# Designing a minibinder for a Streptomyces DUF4326 domain-containing protein

Target, the DUF4326 domain-containing protein: MTTTVINLKGRIHEYGPRLEHAPSGLVYVGRALYRGGWHLAGHKLFNPYTVGARHTREQALALYREHLLDRPDLLALMPELRGKTLACWCAPEQCHAHVIAEFADDPEAVGRSEGQLFGPLGFTA

Starting binder: SRRRLRRLLRLARERFRKTGGPETFDTPYDFFNGFVRYIHEEHGIEMEHDDPAIYDLMDLIKEMFAEARQ

All structures and binding outcomes here are computed predictions, untested by experiment.

## Variant 1

Problem: What does the binder replacement Y55→F do to predicted binding?

Solution: It weakens it, so the starting design remains the parent, the best design so far. On helix 3, F55 still lies against target Y49, R54 and H55. It lacks the hydroxyl that hydrogen-bonds to target H55 and the T50 backbone, which probably explains the loss.

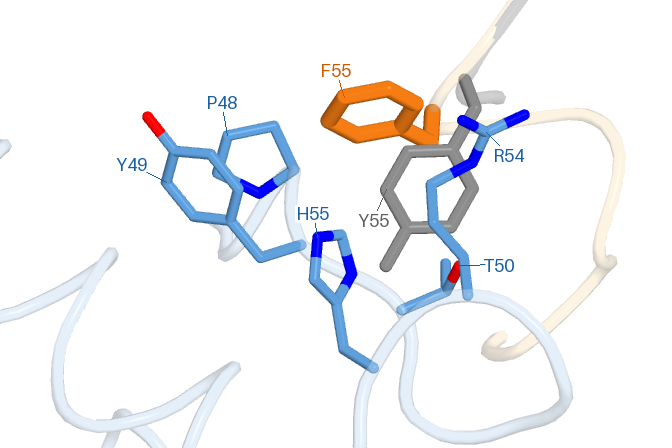
Y55→F near target T50, R54 and H55, with the old side chain gray, the new one orange and target residues blue. Here and below, any dashes link polar atoms that lie close in one sampled model; the text counts only contacts that most of the models share.

## Variant 2

Problem: What consequence do E48→Q, Y55→P, D56→E and D59→E have for binding?

Solution: Predicted binding becomes much weaker. Binder E56 and E59 preserve the salt bridges to target R54, but loop residue Q48 loses the bridge to target R35. Proline forfeits the tyrosine's hydrogen bonds and may also strain helix 3.

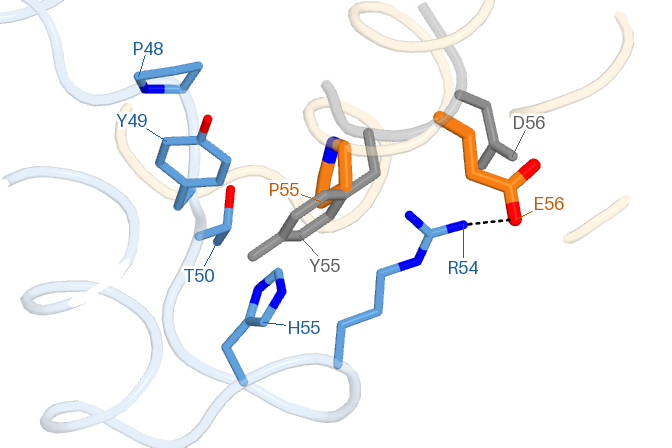
Y55→P and D56→E beside target T50, R54 and H55.

## Variant 3

Problem: True or false: relative to the parent, V36→T, E48→N, D50→E and D59→F would favor binding.

Solution: False; they strongly disfavor predicted binding. The binder cannot be placed reliably. Removing the acids that pair with target R35 and R54 is one possible cause.

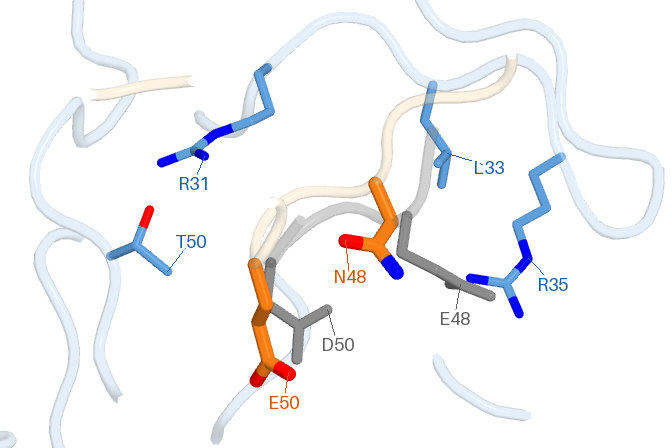
E48→N and D50→E near target R31, R35 and T50.

## Variant 4

Problem: What does E48→Y do to binding?

Solution: It greatly weakens predicted binding. The loop tyrosine still touches target R35 but cannot form the glutamate's salt bridge, suggesting that charge matters here more than contact alone.

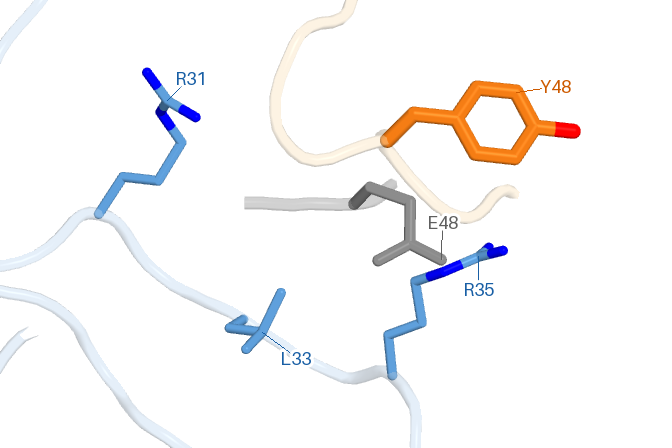
E48→Y beside target R31, L33 and R35.

## Variant 5

Problem: What consequence do V36→A, E46→L, I54→L and Y55→F have?

Solution: Computed binding becomes far weaker, with no dependable pose. The replacements shrink a contact with target A32 and Y34 and remove polar partners of target R35 and T50, but their effects cannot be separated.

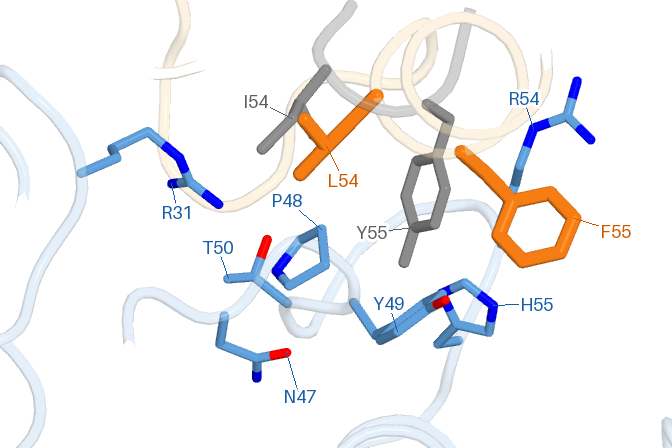
Y55→F and I54→L near target R31, P48 and T50.

## Variant 6

Problem: True or false: I54→K would favor binding.

Solution: False; predicted binding falls sharply, and the pose is uncertain. The parent's I54, on helix 3, rests against target R31 and P48. Lysine probably fits poorly because it brings positive charge beside an arginine.

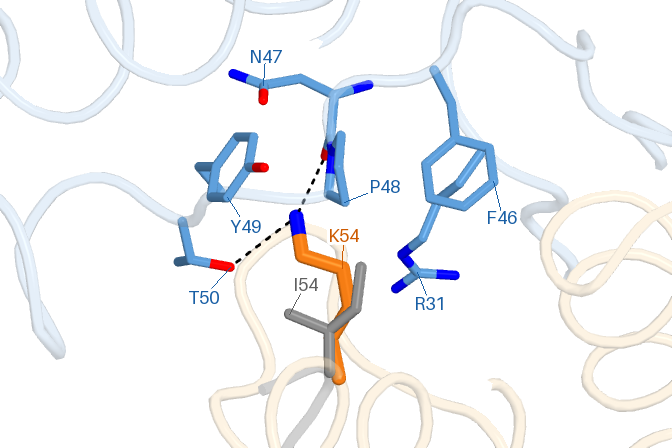
I54→K near target R31, F46 and P48.

## Variant 7

Problem: What does H40→L do to binding?

Solution: It greatly weakens modelled binding and leaves the placement unresolved. The parent's H40, on helix 2, meets target Y34, whose ring may prefer a flat partner to branched leucine.

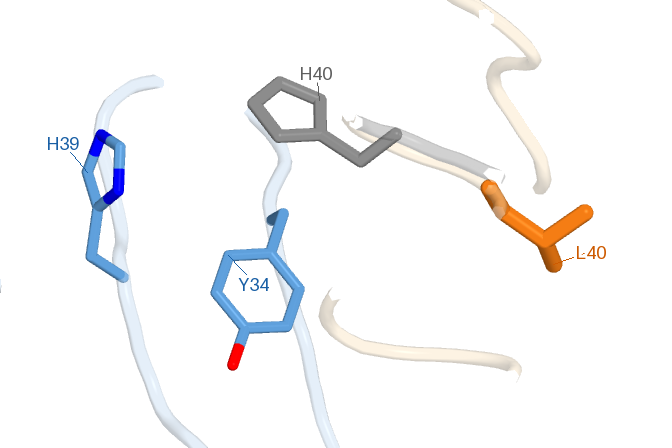
H40→L laid onto the parent's pose, beside target Y34 and H39.

## Variant 8

Problem: What follows from H40→R, E46→K, M47→L and E48→D?

Solution: Predicted binding becomes much weaker, and no reliable complex emerges. Both loop glutamates pair with target R35 in the parent, so reversing one charge and shortening the other side chain may contribute.

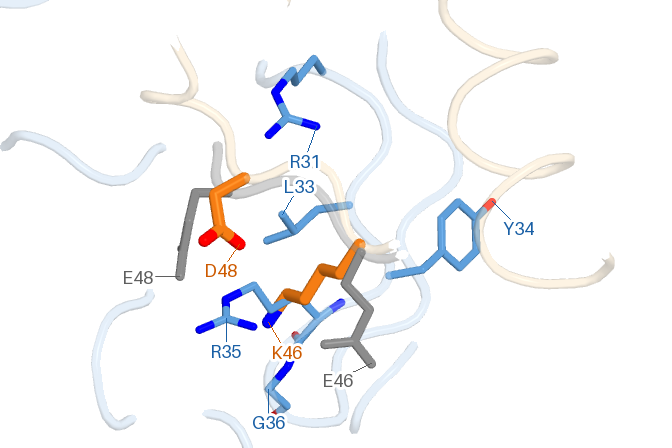
E48→D and E46→K laid onto the parent's pose, near target Y34 and R35.

## Variant 9

Problem: True or false: R37→N with D51→E would favor binding.

Solution: False; expected binding is far weaker, without a trustworthy pose. The parent's R37, on helix 2, lies against target Y34, while its loop D51 only grazes the target. Asparagine may cover that ring less well, though neither replacement is tested alone.

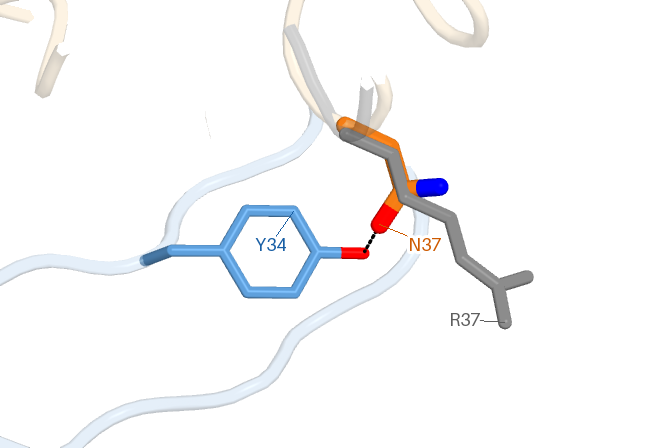
R37→N beside target Y34.

## Variant 10

Problem: What do V36→A and E46→R do to binding?

Solution: They greatly weaken predicted binding, leaving the binder's position unclear. Alanine offers less surface to target A32 and Y34, and arginine may repel target R35, which the glutamate attracts.

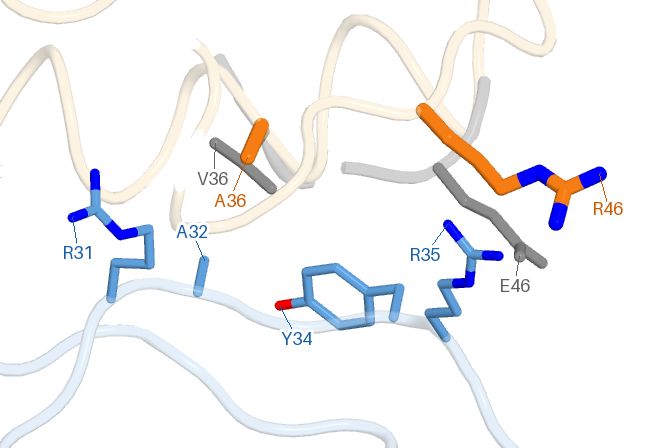
E46→R and V36→A near target A32, Y34 and R35.

## Variant 11

Problem: What consequence does Y55→D have?

Solution: Predicted binding becomes stronger, and this variant becomes the parent. Aspartate gives up target Y49 and H55 but hydrogen-bonds to both the backbone and side chain of target T50. Binder I54 also shifts its contact from target P48 to T50. Polar anchoring, with negative charge near target R54, seems worth more than aromatic bulk.

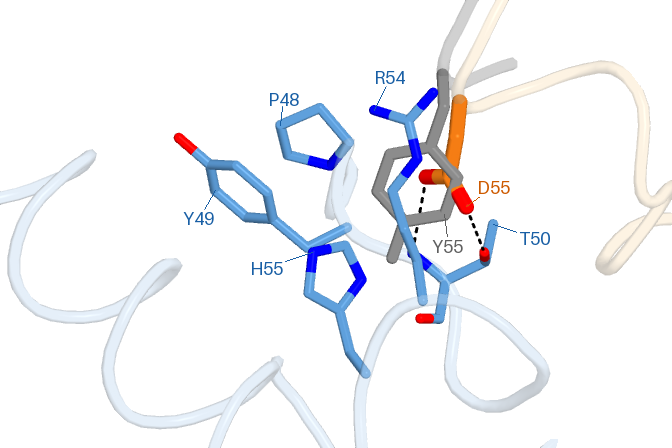
Y55→D among target Y49, T50, R54 and H55.

## Variant 12

Problem: True or false: N33→F with V36→T would favor binding.

Solution: False; computed binding drops steeply, with no credible pose. On helix 2, the parent's N33 hydrogen-bonds to the backbone of target A32 and H43. Phenylalanine cannot do so, and threonine adds polarity to a nonpolar contact; either could hurt.

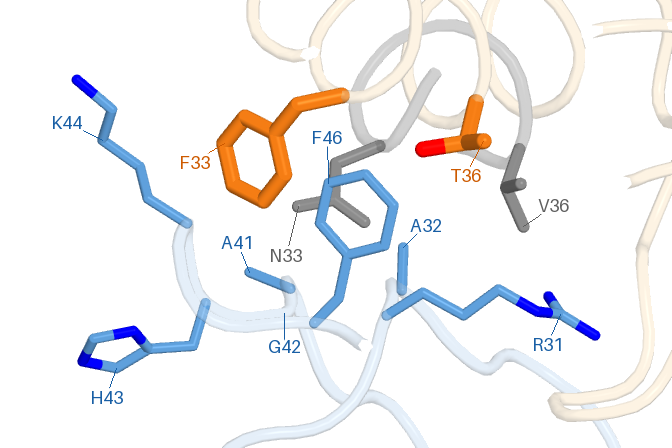
N33→F and V36→T near target A32, H43 and F46.

## Variant 13

Problem: What do Y29→F and E48→Y do to binding?

Solution: They greatly weaken predicted binding. On helix 2, F29 keeps contact with target F46, P48 and H67 and adds R71. Binder Y48 again loses the salt bridge to target R35, the likelier cause given variant 4.

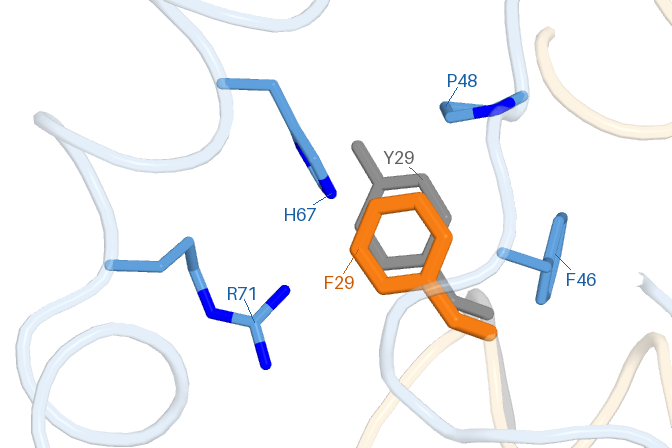
Y29→F among target F46, P48, H67 and R71.

## Variant 14

Problem: What follows from F32→Y, R37→N, E46→Q and D51→A?

Solution: Modelled binding becomes far weaker. Binder N37 and Q46 gain hydrogen bonds to target Y34, but Q46 has no salt bridge to target R35. Binder Y32 loses contact with target R31, and binder N33 with target A32. These losses apparently outweigh the gains.

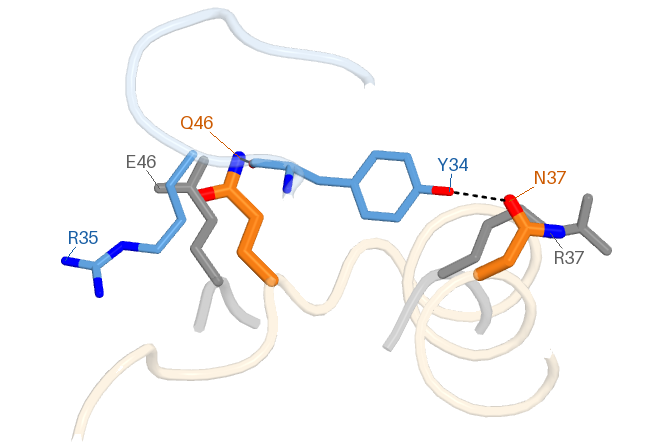
E46→Q and R37→N beside target Y34 and R35.

## Variant 15

Problem: True or false: F32→Y with H40→Y would favor binding.

Solution: True; predicted binding improves, and both replacements join the parent. On helix 2, Y32 keeps contact with target R31 and F46, while Y40 reaches target H39 as well as Y34. Binder H49 also gains target L33. Broader packing may explain the gain, which belongs to the pair.

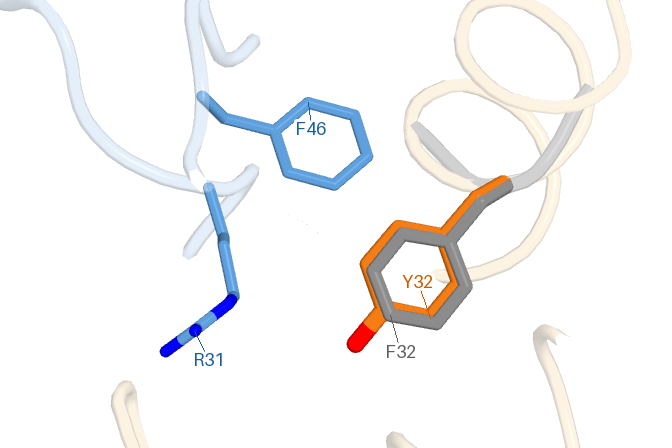
F32→Y beside target R31 and F46.

## Variant 16

Problem: What do D30→L, Y40→F, H49→M and D51→N do to binding?

Solution: They greatly weaken computed binding. Binder F40 keeps its partners, and N51 gains a hydrogen bond to the backbone of target V51. However, L30 on helix 2 loses the salt bridge to target K44, and loop M49 loses target W89 and a backbone hydrogen bond to target R31. Any of these losses could contribute.

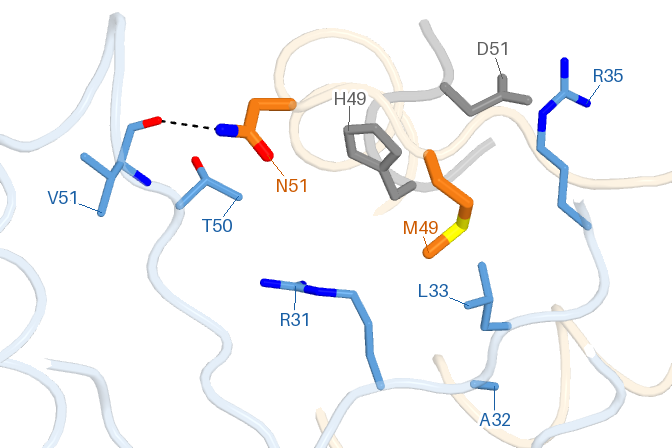
H49→M and D51→N near target R31, L33, T50 and V51, with the parent laid onto the new pose.

## Variant 17

Problem: What consequence do D26→E, A53→L, D55→E and I61→M have?

Solution: Predicted binding becomes stronger, and all four carry forward. The longer E55 keeps both hydrogen bonds to target T50 and adds Y49 contact, an H55 hydrogen bond and an R54 salt bridge. Binder E26 only brushes target K44, and binder L53 and M61 make no lasting target contact. E55 is thus the likeliest contributor, though it is not isolated.

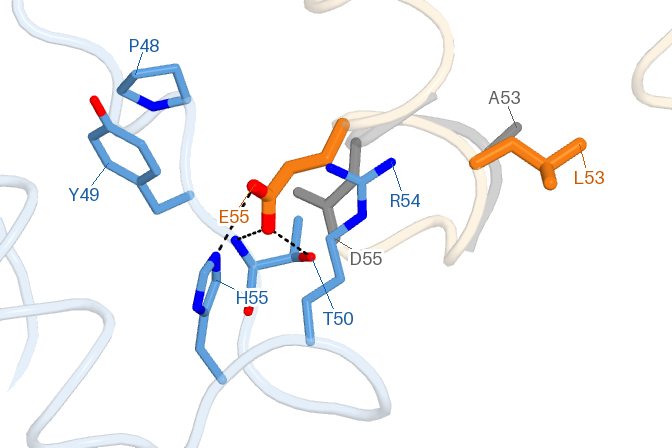
D55→E and A53→L with target Y49, T50, R54 and H55.

## Variant 18

Problem: True or false: Y32→F with E55→D would favor binding.

Solution: False; predicted binding is much weaker. Binder F32 touches target R31 as well as F46, but D55 loses target Y49, H55 and the R54 salt bridge. This fits a benefit from glutamate's reach, although the hydroxyl of binder Y32 may matter too.

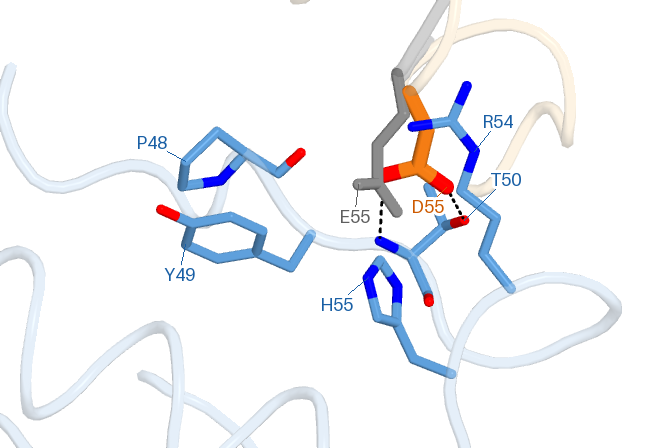
E55→D among target Y49, T50, R54 and H55.

## Variant 19

Problem: What does D56→S do to binding?

Solution: It greatly weakens predicted binding, so the parent stays. On helix 3, serine trades the salt bridge to target R54 for a hydrogen bond, apparently a poor substitute for charge.

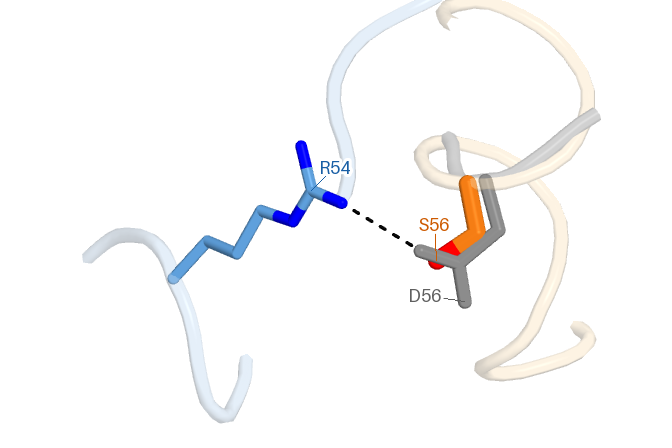
D56→S beside target R54.

## What the target wants from a binder

The best design is variant 17, which carries D26→E, F32→Y, H40→Y, A53→L, Y55→E and I61→M and is predicted to bind far better than the start.

Final binder: SRRRLRRLLRLARERFRKTGGPETFETPYDFYNGFVRYIYEEHGIEMEHDDPLIEDLMDLMKEMFAEARQ

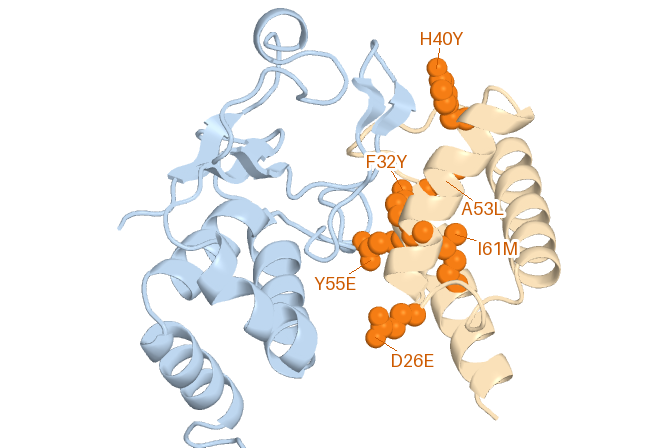
The final complex, with the target pale blue, the binder pale orange and side chains that differ from the start as orange spheres.

The predictions favor acids facing the target's positive residues: binder E46 and E48 at R35, binder E55, D56 and D59 at R54, and binder D30 at K44. Single replacements support E48 and D56 most directly. Binder position 55 fares best with an acid that also hydrogen-bonds to target T50.

They also favor aromatic rings at binder positions 29 and 32 against target F46, and at 40 against target Y34 and H39. The best design keeps nonpolar V36 and I54, along with N33, R37 and H49, though of these only I54 is tested alone.

The changes to avoid, on these predictions, are neutralizing or reversing the interface acids, putting lysine at 54 or leucine at 40, and removing the hydrogen bonds at 55.